Antibody Fv design against a putative Fis-like DNA-binding protein

The target is a putative Fis-like DNA-binding protein from a Pseudomonadales bacterium, and the sequence used may be one domain of it.

Target sequence: MAKKNISKAVRRTVEAYIADMEDQEITDLYELVLKEVEAPMLNSVLRHTGNNQSKTATMLGLSRGTLRKKLRKYRLL

The starting antibody Fv: VH: EVKLEESGGGLVQPGGSMKLSCVASGFNINKYFINWVRQSPEKGLEWVAEIQLGLLSDVTYYAESVKGRFTISSDKSKRSVYLQMNNLRAEDTGIYFCSLDNVSDYYWGQGTLVTVSS VL: QAVVTQESALTTSPGETVTLTCRSSTGALAEQAVVNWVQEKPDHLFTGLIGGDGSRVPGVPARFSGSLIGDKAALTITGAQTDDEAIYFCALLIRGTGVFGGGTKLTVL

The predicted pose of the binder on its target:
């Protein structure tokens, strides 16, 4: 269930997005992919820690400042 | 040059439908939370709906007052966001704005007037 | 369900420093708070001033600044100008929810 395929999921999604855009200019792919990975990761760890930002930062290996910046970026505060 | 331009407003009877458009020229709309906000004399500024664009599918949210009646959607190739409004009521009357916000940015369009009246 | 409260009106003079405040009924501003600030001029001309991290939107004059003061968000205008006469709204834009204050009418005499 959770055992594989984050790399494959990213690859498939990127390839599908590029195909859907056909000849249209793509300039935002990095941030789109990053958002699809970071937001659910942050959400899951926050839920696990009961919204404890200090514990969440520790689990993620981030500073509290970096964590808060990302939470604000994704409006998860 | 960056610009947000709303269109599609007008006069409509209660129970009717209307579709608003917002064209975001010069923006990478994938970087923003995209909102519809309406202004009326009775209620001031009222947030209506939000869309966050994804790779293949979007995440959408609605104010309770419009849930089930309004649908926010996007066309990424046209840098456009839409608000489909169904079963309109008098209290939906107002000037509708699209706005883009993120960590460091906050931009608004000029608005489009929606009047729901018999 | 949050209610966002602002002063209904403030008066200042050219060259003065004025601070507008914004408070949420839930107290969320103290913990998570950056609010967005927007200026309304006639006729329904809205200009974003302060983004979600409290920084000035690009192109906004340096006299505008956003900050936190206690449990309130604050918009400070340092050296107010006559064309700063406007209505100023704060907005709490949190995942899946948005709430605007009632707006502060700023008069510059």
């Amino acid at each position: 269930m959770a055992k594989k395929n984050i790399s494959k999921a990213v690859r498939r999604t990127v390839e599908a997005y590029i195909a859907d855009m056909e000849d249209q200019e793509i300039t935002d792919l990095y941030e789109l992919v990053l958002k699809e990975v970071e937001a659910p990761m942050l959400n899951s760890v926050l839920r696990h820690t009961g919204n404890n930002q200090s514990k969440t930062a520790t689990m993620l290996g981030l500073s509290r400042g970096t964590l808060r910046k990302k939470l604000r970026k994704y409006r998860l505060l | 040059e960056v610009k947000l331009e709303e269109s599609g407003g007008g006069l409509v009877q209660p129970g009717g439908s209307m579709k608003l458009s917002c064209v975001a020229s010069g923006f990478n709309i994938n970087k923003y939370f995209i909102n519809w906000v309406r202004q009326s004399p009775e209620k001031g500024l009222e947030w209506v709906a939000e869309i966050q664009l994804g790779l293949l599918s979007d995440v959408t949210y609605y104010a309770e007052s419009v849930k089930g009646r309004f649908t926010i959607s996007s066309d990424k190739s046209k840098r456009s966001v839409y608000l489909q409004m169904n079963n309109l009521r008098a209290e939906d009357t107002g000037i509708y704005f699209c706005s883009l916000d993120n960590v460091s940015d906050y931009y608004w369009g000029q608005g489009t007037l929606v009047t729901v009246s018999s | 369900q949050a209610v966002v409260t602002q002063e209904s009106a403030l008066t200042t003079s050219p060259g003065e420093t004025v601070t507008l405040t914004c408070r949420s009924s839930t107290g969320a501003l103290a913990e998570q708070a950056v609010v967005n600030w927007v200026q309304e001029k006639p006729d329904h001309l809205f200009t974003g001033l302060i983004g979600g991290d409290g920084s000035r939107v690009p192109g906004v004059p340096a006299r505008f600044s956003g900050s936190l003061i206690g449990d309130k968000a604050a918009l400070t205008i340092t050296g107010a100008q006559t064309d700063d006469e406007a209505i100023y709204f704060c907005a709490l834009l949190i995942r899946g929810t948005g709430v605007f204050g009632g707006g502060t009418k700023l008069t510059v005499l």

The site combines a helical surface around Thr13, Ala16, Tyr17 and Leu32, the neighbouring charged residues Asp28, Glu31, Lys35 and Glu36, and a basic stretch running from Arg68 into the C-terminal tail, Arg75 to Leu77. Target residues have no prefix, while H: and L: mark the antibody's heavy and light chains, each numbered sequentially. All structures and binding outcomes here come from computation, not experiment. Each mutant is compared with the parent sequence, meaning the best design so far.

1. With H:K31L and L:E31D, computed binding is about unchanged, and the starting design remains the parent sequence. H:Lys31 has no steady contact, whereas leucine lies against Asp28 and Glu31. L:Glu31 only grazes Arg68, and the shorter aspartate forms a salt bridge with it. These new contacts bring no net gain.

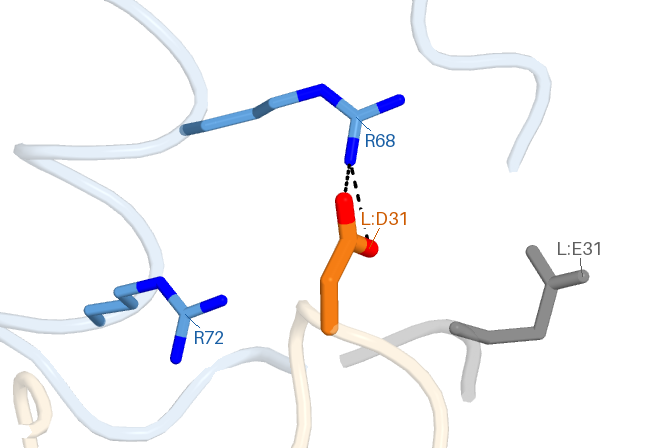
L:E31D near Arg68 and Arg72, with the old side chain gray, the new one orange and target residues blue. Only one of the repeated predictions is pictured each time, with dashes for its possible hydrogen bonds; the text counts only contacts that most of the models share.

2. The mutant carrying H:F33Y and H:L55W underperforms in silico and is dropped. In the parent sequence, H:Phe33 rests on Tyr74 and Arg75, and H:Leu55 sits among Thr13, Tyr17, Leu32, Val33 and Glu36. The mutant cannot be placed reliably, so its contacts are unknown. Tryptophan may be too bulky for that enclosed spot, though the tyrosine's hydroxyl could also contribute.

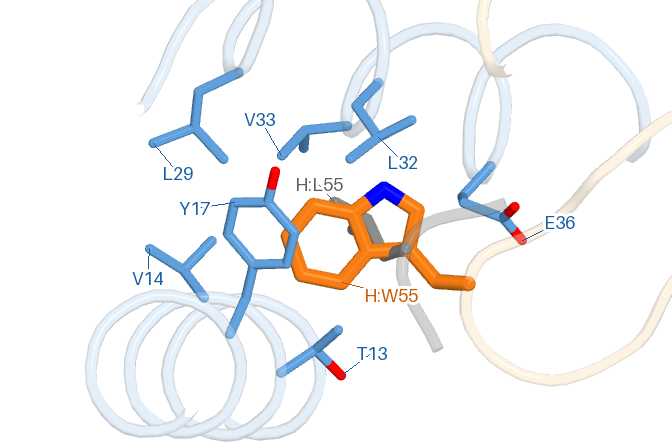
H:L55W among Thr13, Tyr17, Leu32, Val33 and Glu36.

3. Combining H:N30L with H:K31L is predicted to stabilize the complex, and both changes are carried forward. H:Leu30 gives up the asparagine's hydrogen bond to Asp28 but reaches Tyr17, keeping the Leu32 contact and the backbone hydrogen bond to Lys35. H:Leu31, replacing the unengaged lysine, covers Asp28, Glu31 and Leu32, and H:Asn28 gains a hydrogen bond to the Thr27 backbone. Burying more nonpolar surface around Leu32 probably outweighs the lost polar bond.

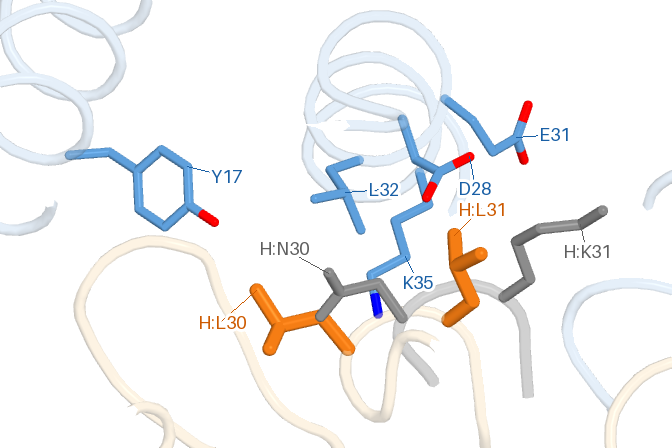
H:N30L and H:K31L beside Tyr17, Asp28, Glu31, Leu32 and Lys35.

4. After L:Q32L and L:I94L, predicted binding is stronger, and this mutant becomes the parent sequence. L:Leu32 meets Arg68 and Leu77, as the glutamine does. L:Ile94 merely brushes Arg75 and Leu77, while leucine settles against Leu77, as L:Val34 now does too. A more hydrophobic setting for the target's last residue is a plausible reason, but the two changes cannot be separated.

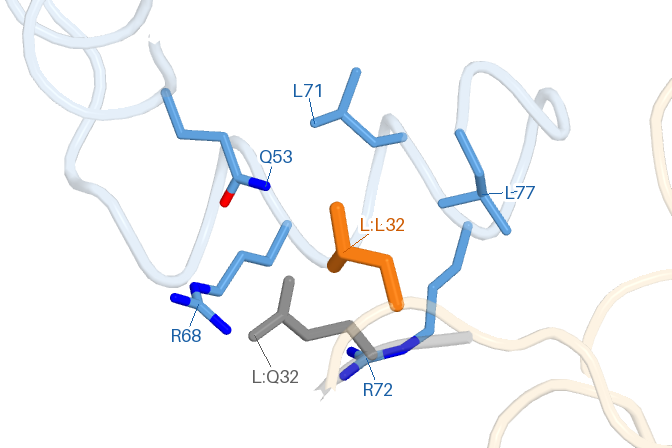
L:Q32L near Arg68, Arg72 and Leu77.

5. H:L30V together with H:L56H is predicted to bind much worse, so both leucines stay. The shorter valine still touches Leu32 and bonds to Lys35 through its backbone, but no longer reaches Tyr17. H:Leu56 lies on Thr13 and Ala16, whereas the more polar histidine only skims Thr13. Both changes thin the nonpolar cover on this helix, which likely explains the loss.

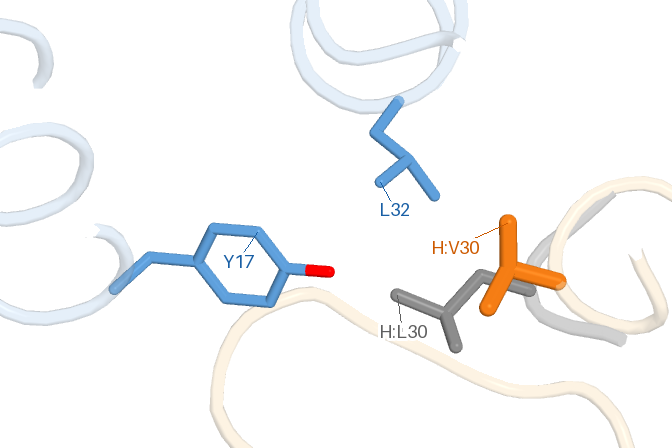
H:L30V next to Tyr17 and Leu32.

6. Computed binding goes down with H:F33N and L:L32I, and neither is kept. Asparagine retains the phenylalanine's contact with Arg75 but not with Tyr74. L:Ile32 loses Arg68 and hardly reaches Leu77, and L:Val34 also comes away from Leu77. Removing a ring and moving a side-chain branch closer to the backbone appear to loosen the fit around the tail.

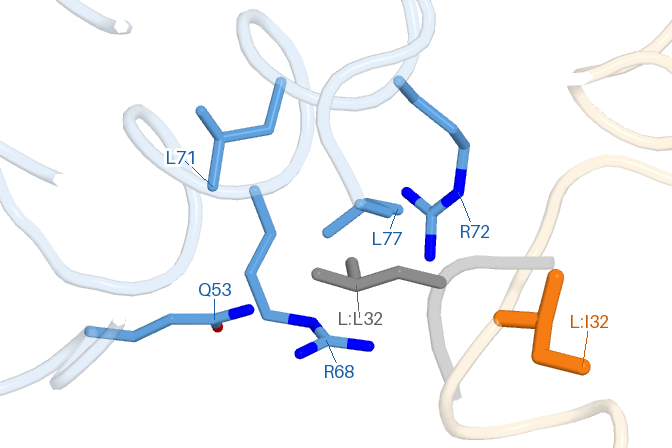
L:L32I near Arg68, Arg72 and Leu77.

7. The pair H:L55V and L:G52E is predicted to destabilize the complex and is set aside. L:Gly52 scarcely touches Arg72, while glutamate leans on it and forms a salt bridge with Arg75. Valine keeps most of the contacts of H:Leu55, trading Val33 for Ala16, but H:Leu56 loses both Thr13 and Ala16. The new salt bridge may not repay this poorer seating of CDR-H2.

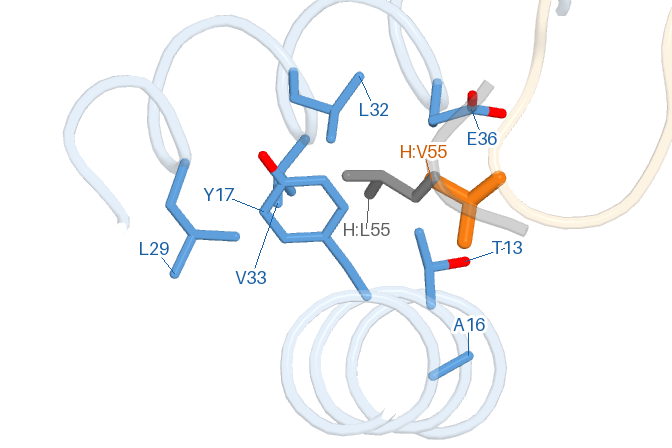
H:L55V among Thr13, Ala16, Tyr17, Leu32, Val33 and Glu36.

8. With H:L31W and H:L55M, predicted binding is far weaker, and the parent sequence stands. Each new side chain touches the same target residues as the leucine it replaces, so those contacts do not explain the result. Elsewhere, H:Asn28 loses its bond to the Thr27 backbone, H:Leu56 leaves Ala16 and H:Val103 leaves Lys73. The altered shapes may nudge the whole heavy chain out of position.

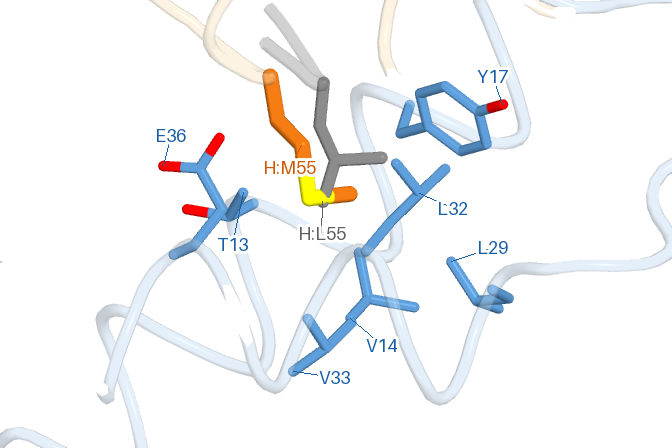
H:L55M among Thr13, Tyr17, Leu32, Val33 and Glu36.

9. The mutant with H:L31N and L:R95G underperforms badly in silico and is discarded. It has no dependable modelled arrangement on the target. Asparagine puts a polar group where H:Leu31 covers Asp28, Glu31 and Leu32, and glycine removes the long side chain that rests on Arg75 and Leu76. Either could be responsible.

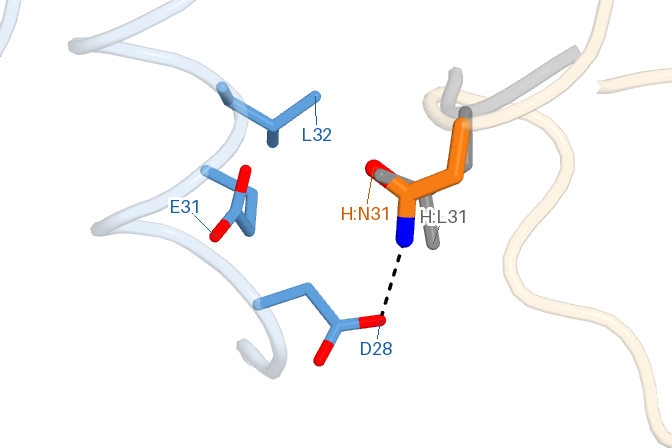
H:L31N beside Asp28, Glu31 and Leu32.

10. For H:L53I plus H:D101S, computed binding goes up, and both enter the parent sequence. H:Ile53 makes the same backbone hydrogen bond to Lys35 as the leucine. H:Ser101 replaces the aspartate's salt bridge to Arg75 with a hydrogen bond, while L:Leu32 loses Arg68 and L:Val34 loses Leu77. The contacts offer no clear reason for the gain, although a neutral serine may cost less to strip of water than a carboxylate.

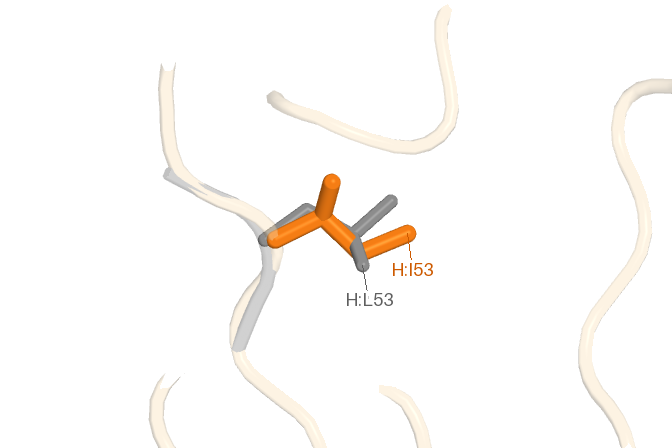
H:L53I, with no target residue close enough to be drawn.

11. Introducing H:N28H and H:G54D is predicted to destabilize the complex substantially, and neither change survives. Histidine bonds to Thr27 and lies against Asp28, but lacks the asparagine's hydrogen bonds to Asp28 and the Thr27 backbone. H:Gly54 only brushes Glu36. Aspartate there forms a salt bridge with Lys35, yet also sits close to the like charge of Glu36, and that repulsion may outweigh the attraction.

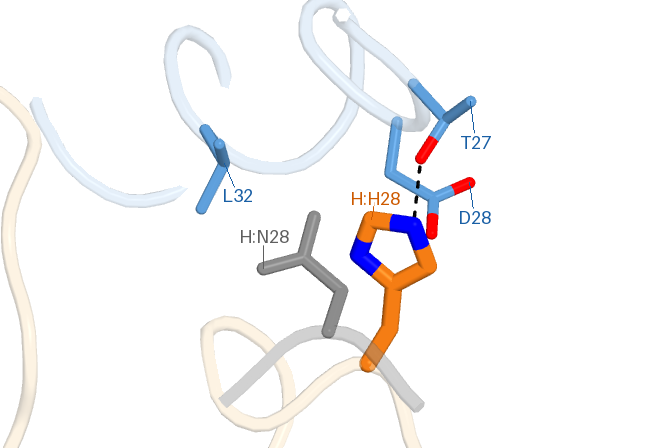
H:N28H near Thr27, Asp28 and Leu32.

12. H:F33D with L:L94D is predicted to bind far worse and is not retained. H:Asp33 exchanges the ring's packing on Tyr74 and Arg75 for a salt bridge to Arg75. L:Asp94 just grazes Arg75, as the leucine does by this stage. Hydrogen bonds from H:Ile53 to Lys35 and from L:Arg95 to the Tyr74 backbone disappear. Matching the tail's positive charge seems a poor substitute for nonpolar cover.

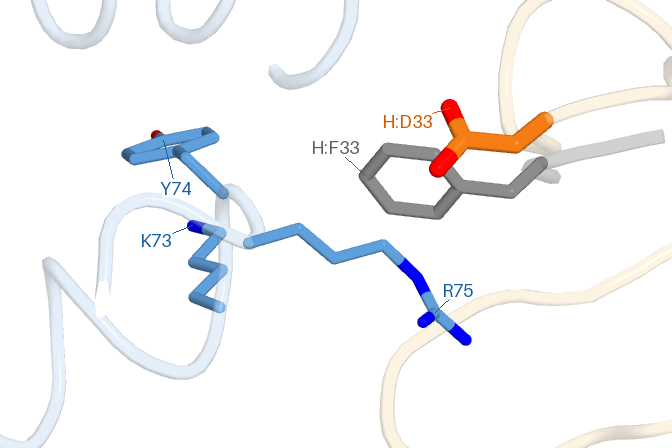
H:F33D beside Lys73, Tyr74 and Arg75.

13. The mutant bearing H:G54L and L:A33G outperforms the parent sequence in silico and replaces it. Where glycine hardly touches Glu36, H:Leu54 lies against it without adding negative charge. L:Ala33 has no steady contact, but L:Gly33 makes a backbone hydrogen bond to Arg72, perhaps because glycine lets the loop bend more freely. H:Leu56 also gains Tyr17 and H:Asn28 adds a bond to Thr27, although H:Ile53 loses its bond to Lys35. The credit could belong to either change.

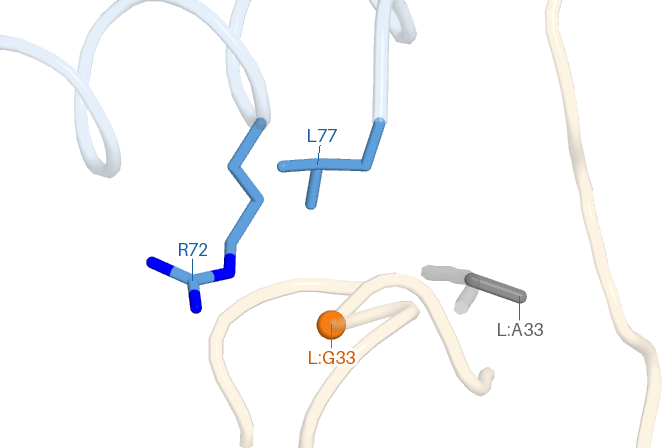
L:A33G near Arg72 and Leu77, with the old binder laid onto the new pose.

14. Computed binding falls sharply with H:L31R and H:F33W, which are both dropped. H:Arg31 forms a salt bridge with Asp28 but gives up the leucine's contacts with Glu31 and Leu32. H:Trp33 keeps Arg75 and loses Tyr74, as the asparagine and aspartate tried there do. Both larger side chains thus reach less of the target, suggesting that fit matters more than bulk or an added ion pair.

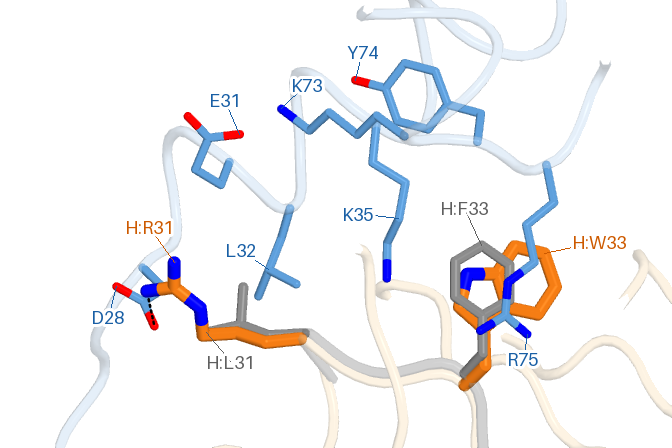
H:L31R and H:F33W with Asp28, Glu31, Leu32, Lys35, Tyr74 and Arg75.

15. With L:G33R and L:L93R, predicted binding is weaker, so the parent sequence is unchanged. L:Arg33 loses the glycine's backbone bond to Arg72 and only skims Leu77. L:Arg93 touches Arg75 as the leucine does, but brings a like charge close to it, and L:Arg95 no longer rests on Arg75. Extra positive charge is probably unwelcome at this already basic end of the target.

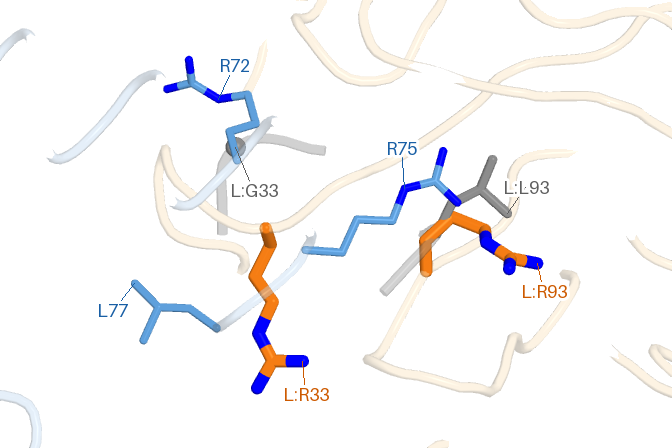
L:L93R and L:G33R near Arg72, Arg75 and Leu77.

16. The combination of H:L30I and H:L55A underperforms by a wide margin in silico and is abandoned. The model finds no trustworthy placement for it. Both original leucines touch Tyr17 and Leu32. Alanine would leave much of the space filled by H:Leu55 empty, and isoleucine, branched near the backbone like the earlier valine, may fit poorly against Tyr17.

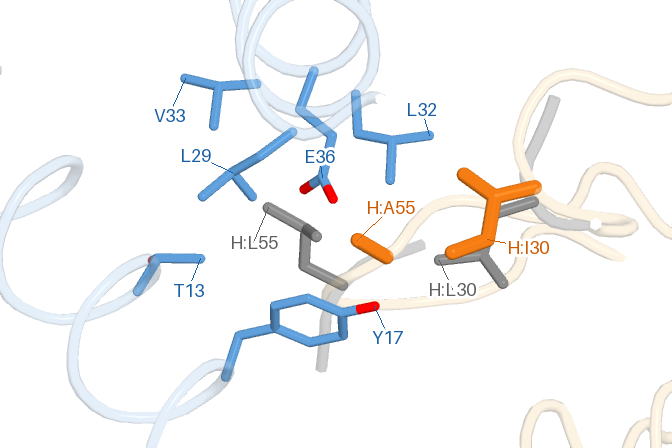
H:L55A and H:L30I near Thr13, Tyr17, Leu32 and Glu36, with the mutant laid onto the earlier design's pose.

17. H:L31I paired with L:V34N is predicted to bind much worse and is not adopted. Isoleucine keeps Asp28 and Glu31 but misses Leu32, while H:Leu30 loses Tyr17 and H:Leu55 stops packing against Glu36. L:Asn34 bonds to the backbone of Arg72, a residue the valine only brushes, and H:Glu50 gains a salt bridge with Arg75. These polar gains apparently fail to offset the looser leucine cluster.

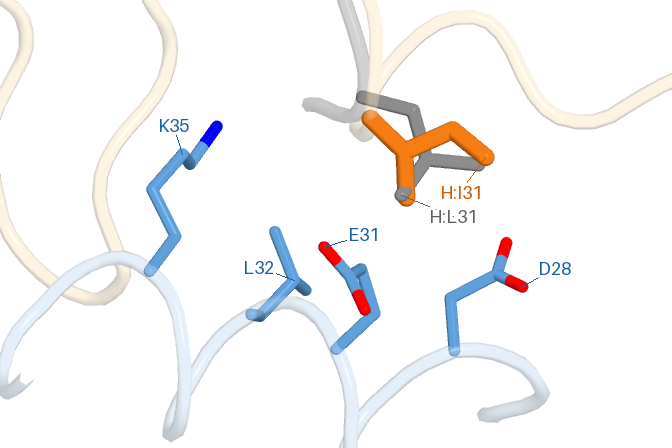
H:L31I beside Asp28, Glu31, Leu32 and Lys35.

The best design is mutant 13, which carries H:N30L, H:K31L, H:L53I, H:G54L, H:D101S, L:Q32L, L:A33G and L:I94L. It is predicted to bind far better than the starting design, and its interface is modelled with confidence.

Final sequence: VH: EVKLEESGGGLVQPGGSMKLSCVASGFNILLYFINWVRQSPEKGLEWVAEIQILLLSDVTYYAESVKGRFTISSDKSKRSVYLQMNNLRAEDTGIYFCSLSNVSDYYWGQGTLVTVSS VL: QAVVTQESALTTSPGETVTLTCRSSTGALAELGVVNWVQEKPDHLFTGLIGGDGSRVPGVPARFSGSLIGDKAALTITGAQTDDEAIYFCALLLRGTGVFGGGTKLTVL

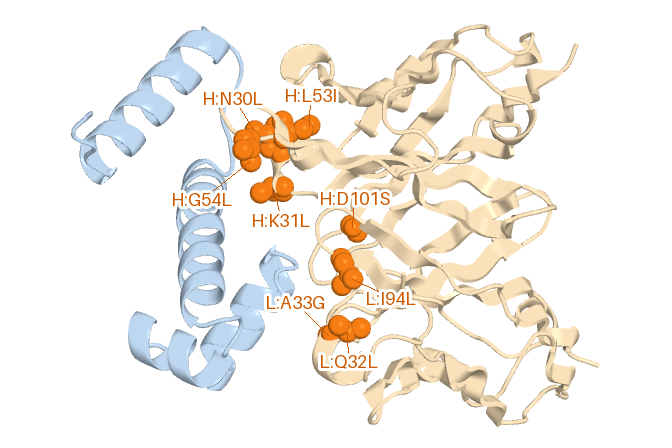
The whole final complex, with the target pale blue, the binder pale orange and side chains that differ from the start as orange spheres.

The predictions favor a binder that covers the target's helical surface with leucines. H:Leu55 sits among Thr13, Tyr17, Leu32, Val33 and Glu36, with H:Leu30 on Tyr17 and Leu32, H:Leu31 on Asp28, Glu31 and Leu32, H:Leu56 on Thr13, Ala16 and Tyr17, and H:Leu54 on Glu36. Shape seems to count as much as hydrophobicity, since every mutant replacing H:Leu30, H:Leu31 or H:Leu55 underperforms, even with similar side chains. At the edge, H:Asn28 supplies a small amide for hydrogen bonds to Thr27 and Asp28.

At the basic tail, the predictions favor packing and hydrogen bonds: the H:Phe33 ring on Tyr74 and Arg75, neutral H:Ser101 and L:Leu93 at Arg75, L:Arg95 along Arg75 and Leu76, and the L:Gly33 backbone at Arg72. L:Leu32 and L:Leu94 arrive with a predicted gain but make no firm contact in the final model, so their role is less certain.

Because all changes come in pairs, these preferences are inferences. The computed results argue against shortening, enlarging or rebranching the central leucines, replacing H:Phe33, placing an acid beside Glu36, adding positive charge near Arg75, and trading nonpolar contact for a salt bridge.